A helical minibinder against a DUF2794 domain-containing protein

The surface this binder covered was a largely hydrophobic patch, formed by a helix near the target's N-terminus and the neighboring strands, with lysines at its rim. The target is a DUF2794 domain-containing protein from Alphaproteobacteria, and the sequence shown may be just one domain of it.

Target sequence: MSLILDIYGRMVMAGEAKDYGIGMAKDEAVFAIYRRHAETPTWSIVKTPRLANAQGAYSVLGGQGQVLRRGRDLKQVLRVFDGRRFDVV

The starting binder, with 74 residues: PALLIMKYIRLAFAVGLFLYGDSMKEFEKYEKKLKKVVKKLAKKLSKKERKEVLKVFEKEGKEARKKVKKRKAQ

This is the structural model for those sequences.
């Protein structure tokens, strides 16, 4: 269906995600991912449309707000999650 | 399995708001595609459970469209 659904679903199956949130403001949207029932997201996927022709509209932030990846193409930005292992033993 | 589909619906609407929350046209296109997926998933359920799943879908869609309208008004 969509890349975000696939990534979030894999995180849930691996125990990396327990909950999500959606935040919408005038100039940005945030899909927040929580590893635990904490107040701070473990990752945030951010869309800032006014940056589309500059650094790119999409970014992924870590738990301390640090930019892990930014770009114009959502698929490319979401590849920051591709290195995660979903170990089954 | 009806509860899992309902959880999927809530998640999928949140993702749709992220992707298309600034365009009612694009959000409605996403919602139509999502409804087809949900109907396909619900075919394995009883008639009672299928009705309940689709009721949740319509409720969540109505709430999501309100959010798209509110965002455009800002």
């Amino acid at each position: 269906m969509s890349l975000i659904l696939d990534i979030y679903g894999r995180m849930v199956m691996a125990g990396e995600a327990k909950d999500y949130g959606i935040g919408m403001a005038k100039d940005e949207a945030v899909f927040a991912i929580y590893r635990r029932h904490a107040e701070t997201p473990t990752w945030s996927i951010v869309k800032t449309p006014r940056l589309a022709n500059a650094q790119g509209a999409y970014s992924v932030l870590g738990g301390q707000g640090q930019v892990l990846r930014r770009g114009r193409d959502l698929k490319q930005v979401l590849r920051v999650f591709d290195g995660r292992r979903f170990d089954v033993v | 399995p009806a509860l899992l589909i309902m959880k999927y619906i809530r998640l999928a609407f949140a993702v749709g708001l992220f992707l298309y929350g600034d365009s009612m046209k694009e959000f409605e296109k996403y919602e139509k595609k999502l409804k087809k997926v949900v109907k396909k998933l619900a075919k394995k359920l009883s008639k009672k459970e299928r009705k309940e799943v689709l009721k949740v879908f319509e409720k969540e869609g109505k709430e999501a469209r309100k959010k798209v309208k509110k965002r455009k008004a800002q």

All structures and binding outcomes here are computational predictions, and none was measured.

In the starting model, the binder's first helix lay across the patch. Its L11, A14 and V15 met the target's I4, L5, Y20, I22 and F31, while its F18 sat among target I4, A29, V30, F31, I45, V46, K47 and Y58. The binder's second helix touched target M1, and its C-terminal end reached target M24, A25 and K26. A script chose the edits, all in the binder. Each candidate was built from and compared with the reference, meaning the best design up to that point.

1. K33W with Q74L was predicted to bind worse, so the starting design remained the reference. The binder's terminal Q74 had hydrogen-bonded to the backbone of target K26, whereas leucine only rested against that residue. In helix 2, W33 traded a faint contact with target M1 for one with target S2, and binder L34 lost touch with M1. The missing hydrogen bond may have mattered, but the two edits were not separated.

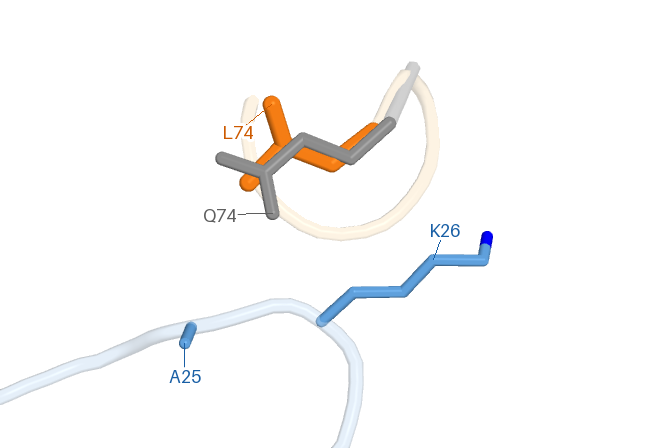
Q74L beside target A25 and K26, with the old side chain in gray, the new one in orange and target residues in blue. Dashes in these pictures mark polar contacts in a single prediction; only those that persist from model to model count as bonds in the text.

2. R71H was favored by the calculation and became the reference. Like the arginine before it, this histidine in helix 3 lay against target M24 and hydrogen-bonded to the backbone of target A25. Binder L34 lost its contact with target M1, and the contacts offer no clear reason for the gain.

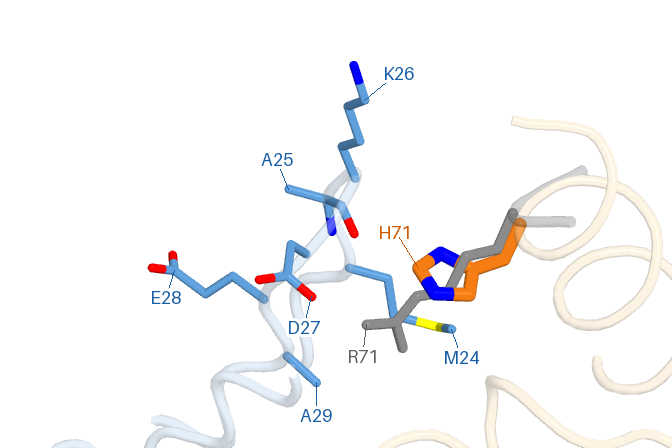
R71H with target M24, A25, K26 and the residues that follow them.

3. Together, G16A, S23D, H71V and K72L left predicted binding about the same and were not kept. Binder positions 16, 23 and 72 had no steady target contact before or after. V71 still met target M24 but could not make histidine's hydrogen bond to A25. New contacts, from binder F18 to target L74 and binder Q74 to target K26, may have compensated, or that bond may have counted for little.

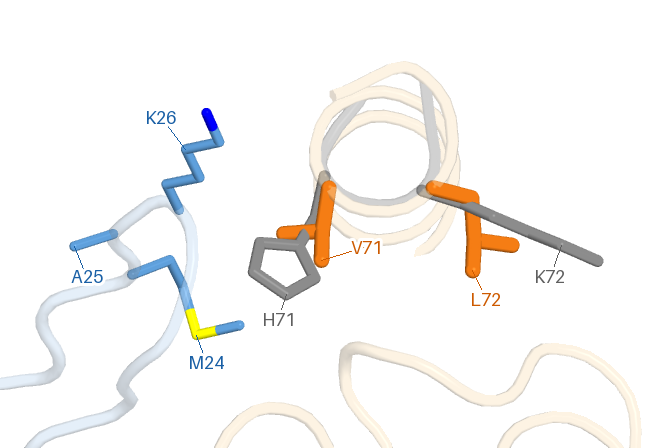
H71V and K72L near target M24, A25 and K26.

4. The candidate with Y8L, L11F, A14V and F18Y was strongly disfavored, and no reliable binding pose emerged. In the reference, binder Y8 only grazed the target, but L11, A14 and F18 were tucked against its helix and strands. All three grew larger, and F18Y added a hydroxyl in mostly nonpolar surroundings. Crowding is plausible, though no single edit can be blamed.

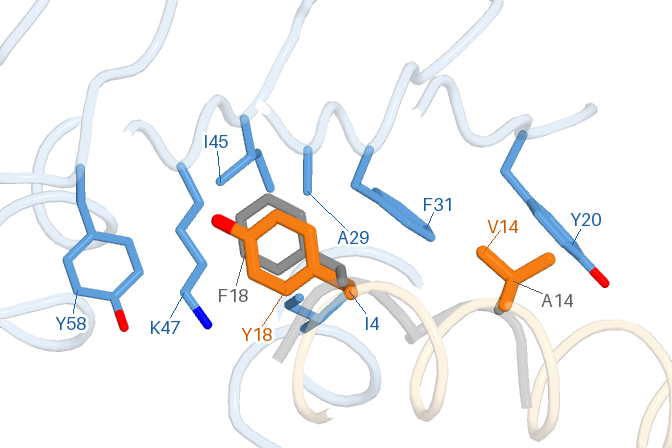
F18Y and A14V with target residues including I4, Y20, F31, I45 and Y58.

5. Q74V alone was expected to be a much weaker binder. The glutamine touched target K26 only lightly in the reference, and valine made no steady contact at all. Binder L17 also came away from target M24. A long polar side chain may help settle the binder's tail here, although the penalty was surprisingly large for so light a contact.

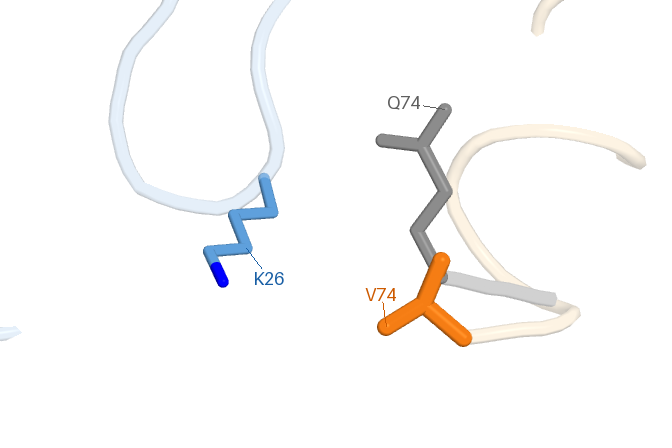
Q74V next to target K26.

6. Pairing Y20H with Q74W gave much worse predicted binding. Binder residue 20, at the end of helix 1, brushed target K47 as either tyrosine or histidine. W74 spread over target M24, A25 and K26, covering more than glutamine had. Extra contact was evidently not enough, and the contacts do not reveal which edit was costly.

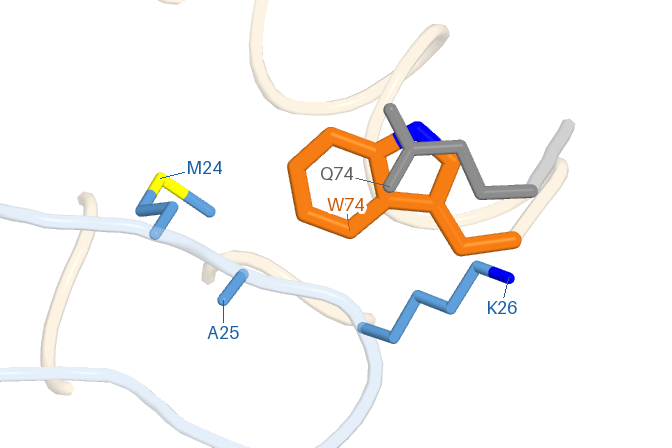
Q74W alongside target M24, A25 and K26.

7. The calculation strongly disfavored Y8Q with F18A, and could not place the binder with confidence. Binder Y8 had made only glancing contact with target M1 and L5, whereas F18 had filled the pocket lined by target I4, A29, F31 and I45. Alanine would leave most of that space empty, making F18A the likelier cause, though it was not tested alone.

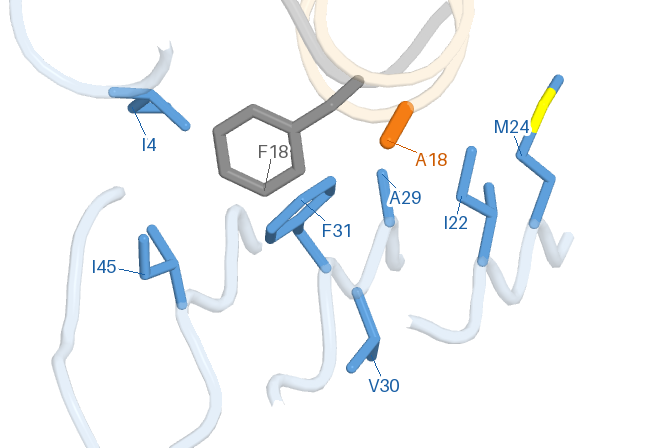
F18A among target residues including I4, A29, V30, F31 and I45.

8. R10N plus V15M was also predicted to bind far worse, with no dependable pose. Binder R10 had just reached target Y20, while V15 had nestled against target I4, L5 and F31. Methionine may be too long for that spot, and asparagine is a poorer helix former than arginine, so either edit could have contributed.

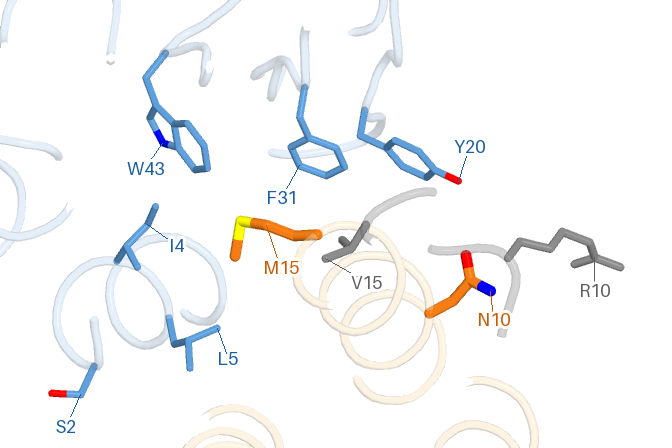
V15M and R10N with target residues including I4, L5, Y20 and F31.

9. With Y8W and L17F, the binder was expected to be much weaker. W8 sat more firmly on target L5, F17 kept leucine's contact with target M24, and binder L19 and V37 picked up target I4 and M1, respectively. However, the binder lost L11's backbone hydrogen bond to target Y20, F18's contact with target V46 and H71's hydrogen bond to target A25. That pattern suggests a shift in how helix 1 was seated.

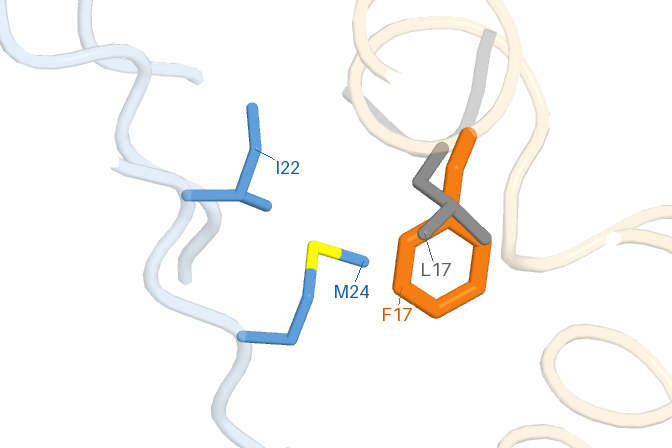
L17F near target I22 and M24.

10. P1N and L54M made little difference to predicted binding, and the reference stayed as it was. Neither the binder's N-terminal residue nor position 54 in helix 3 had a steady target contact in either model, which fits the neutral result.

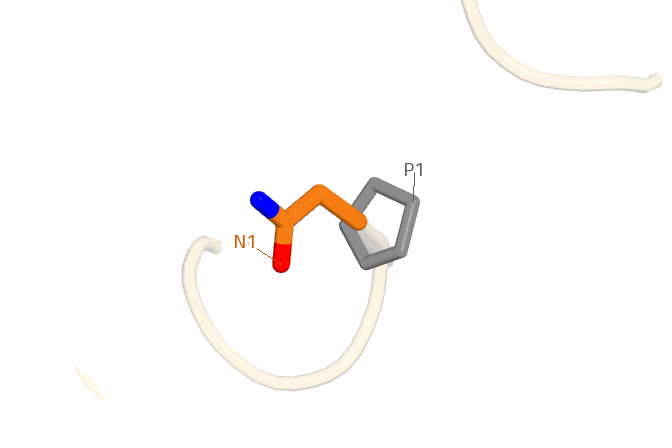
P1N, with no target residue close enough to be drawn.

11. On its own, L17F was strongly disfavored. The ring still met target M24, and binder L19 again gained target I4. As in candidate 9, binder L11 lost its hydrogen bond to target Y20 and binder F18 lost target V46; this time binder H71 also left M24. L17F was therefore enough to cause a large predicted loss without Y8W, probably because its bulk displaced neighboring contacts.

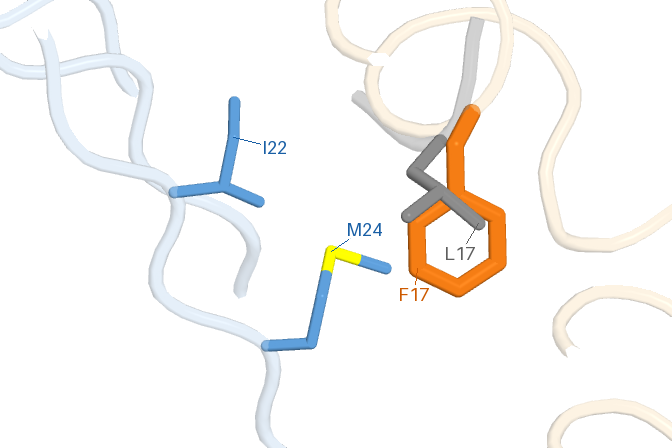
L17F as a single edit, with target I22 and M24.

12. Combining L11F, Y20K, G21A and Y30F led to far worse predicted binding and no trustworthy pose. Binder L11 had fitted among target L5, Y8, Y20 and F31, while the other three positions only skimmed the target. L11F also appeared in candidate 4, which casts suspicion on a ring there. Still, Y20K put a positive charge near target K47, and G21A restricted a flexible loop residue.

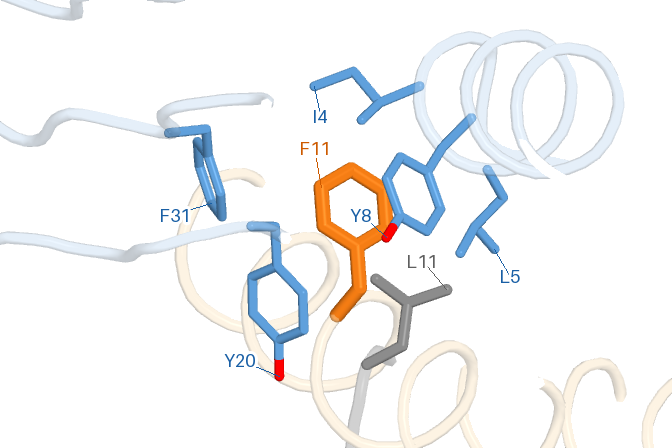
L11F among target I4, L5, Y8, Y20 and F31.

13. K55R with K67R was predicted to bind better, and both edits joined R71H in the new reference. Both lie in helix 3 and preserve the charge. Position 55 stayed clear of the target, but R67 reached target I22 and M24 lightly, where lysine had made no steady contact. Arginine's broad, hydrogen-bonding tip may suit this strand, although K67R was not isolated.

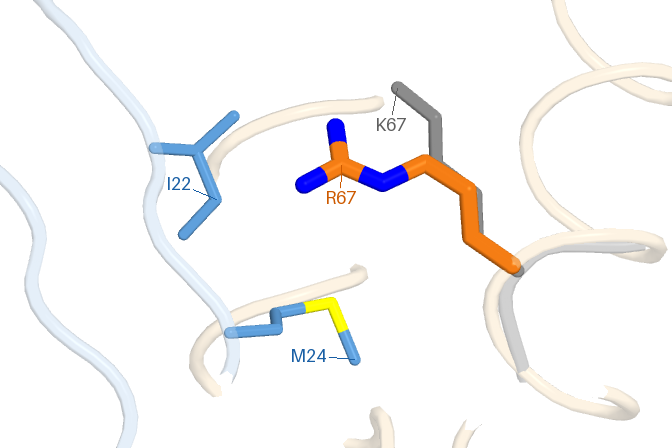
K67R beside target I22 and M24.

14. A much weaker binder was expected from R10Y, A12Y, G21Y and V37I. Binder Y10 made a backbone hydrogen bond to target Y20, Y12 kept alanine's contact with target L5, and Y21 extended onto target M24, A29 and K47. Binder F18 gained target I22, and binder H71 bonded to the backbone of target K26. Against this, I37 lost valine's faint contact with target M1, and F18 lost a backbone hydrogen bond to target K47. The added rings may have disturbed the fit around F18.

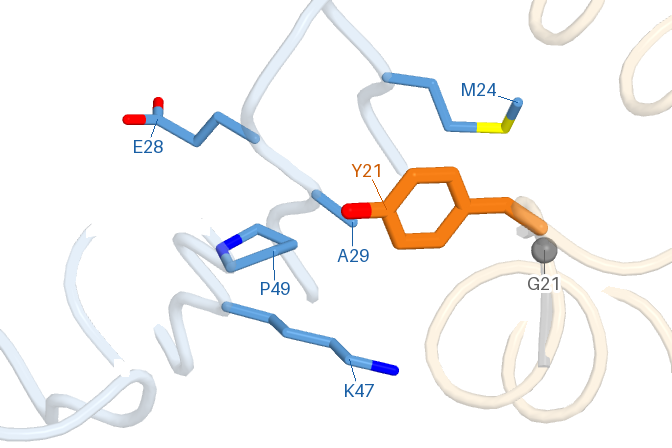
G21Y with target M24, E28, A29, K47 and P49.

15. R10Q, A14V, L19I and Y30D were strongly disfavored as a group, leaving the pose uncertain. In the reference, binder R10 grazed target Y20, A14 lay against target Y20 and I22, L19 made a backbone hydrogen bond to target K47, and Y30 touched target M1. Valine and isoleucine branch close to the backbone and could strain helix 1, while aspartate is a poor partner for methionine. Their effects could not be separated.

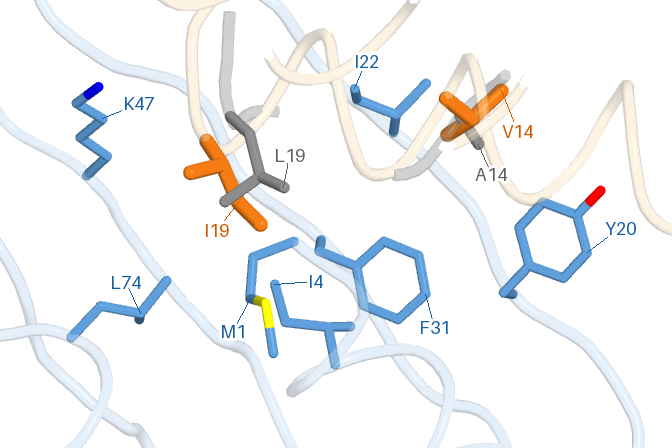
L19I and A14V with target residues including I4, Y20, I22, F31 and K47.

16. The single edit G16L was predicted to bind worse. Neither residue at this helix 1 position made steady contact with the target, so the contacts do not explain it. Alanine had been tolerated here among the edits of candidate 3, hinting that the binder has room for only a small side chain.

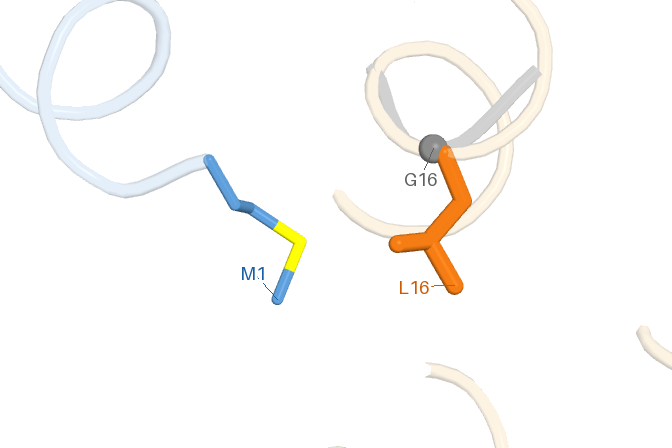
G16L with target M1.

17. For L11I, A14V, L34Y and Q74E, predicted binding fell sharply. I11 kept leucine's nonpolar partners but lost the backbone hydrogen bond to target Y20, and V14 added target F31 to alanine's contacts. Y34 lost leucine's contact with target M1, and E74 only brushed target K26 despite their opposite charges. Every candidate containing A14V was strongly disfavored, though always alongside other edits.

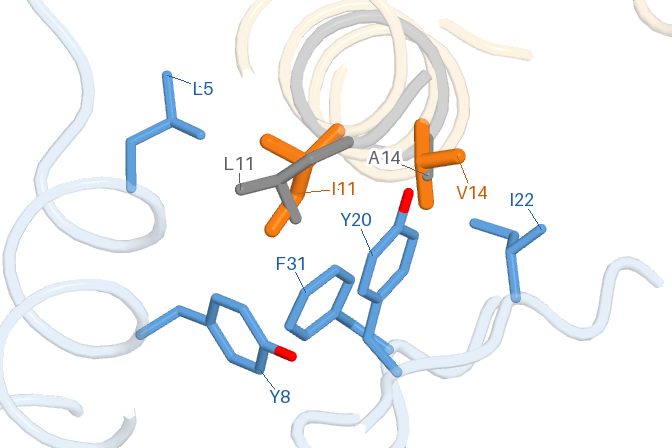
L11I and A14V with target L5, Y8, Y20, I22 and F31.

18. K25E, E52A, H71K and K72L were together expected to give a stronger binder, and all were carried forward. Binder positions 25, 52 and 72 had no steady target contact before or after. K71 stayed on target M24 but gave up histidine's contact with K26 and hydrogen bond to A25. Elsewhere, binder D22 formed a salt bridge with target K47, and binder R67 settled onto M24. These gains may explain the result, but no one edit can take the credit.

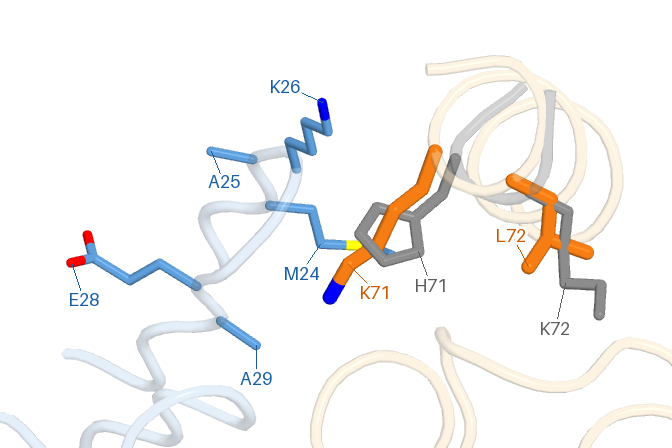
H71K and K72L near target M24, A25, K26, E28 and A29.

19. F18Q was predicted to bind far worse, and no convincing pose was found. Phenylalanine had filled the pocket around target I4, A29, F31 and I45, with a backbone hydrogen bond to target K47. A polar amide would replace little of that packing and be costly to bury. This lone edit gave the clearest evidence that the modelled interface depends on F18.

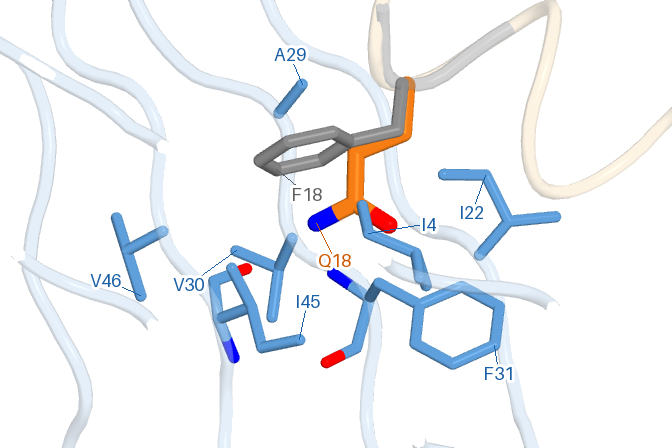
F18Q, laid onto the earlier design's pose, with target residues including I4, A29, F31 and I45.

The best design overall was candidate 18, which differed from the start by K25E, E52A, K55R, K67R, R71K and K72L. It was predicted to bind far better than the starting design, with a confidently modelled interface.

Final sequence: PALLIMKYIRLAFAVGLFLYGDSMEEFEKYEKKLKKVVKKLAKKLSKKERKAVLRVFEKEGKEARKRVKKKLAQ

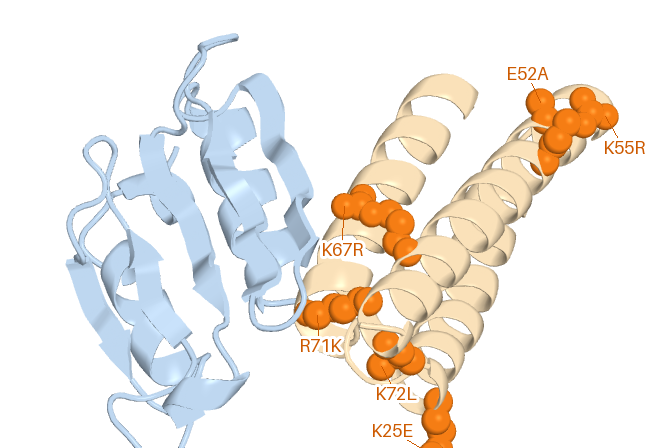
The final complex, with the target in pale blue, the binder in pale orange and side chains that differ from the start as orange spheres.

For this target, the predictions favor a closely fitted hydrophobic face on binder helix 1. That means phenylalanine at 18 in the pocket, leucine at 11 against target L5, Y8, Y20 and F31, and leucine at 17 beside target I22 and M24. Small A14 and compact V15 complete the face, though the evidence for 11, 14 and 15 comes only from combined edits. Backbone hydrogen bonds from binder residues 10 and 11 to target Y20, and from 18 and 19 to target K47, accompanied this fit.

At the rim, the predictions favor polar side chains with reach. In the final model, binder D22 paired with target K47, R67 bonded to the backbone of target I22 while lying on M24, and Q74 bonded to the backbone of target K26. Position 71 was more forgiving, with several different side chains resting on target M24.

The clearest things to avoid are a polar residue such as glutamine at 18, phenylalanine at 17, leucine at 16 and valine at 74, each disfavored on its own. More bulk on helix 1 repeatedly went with worse predicted binding, even when it added contacts, and all the retained edits lay outside that helix.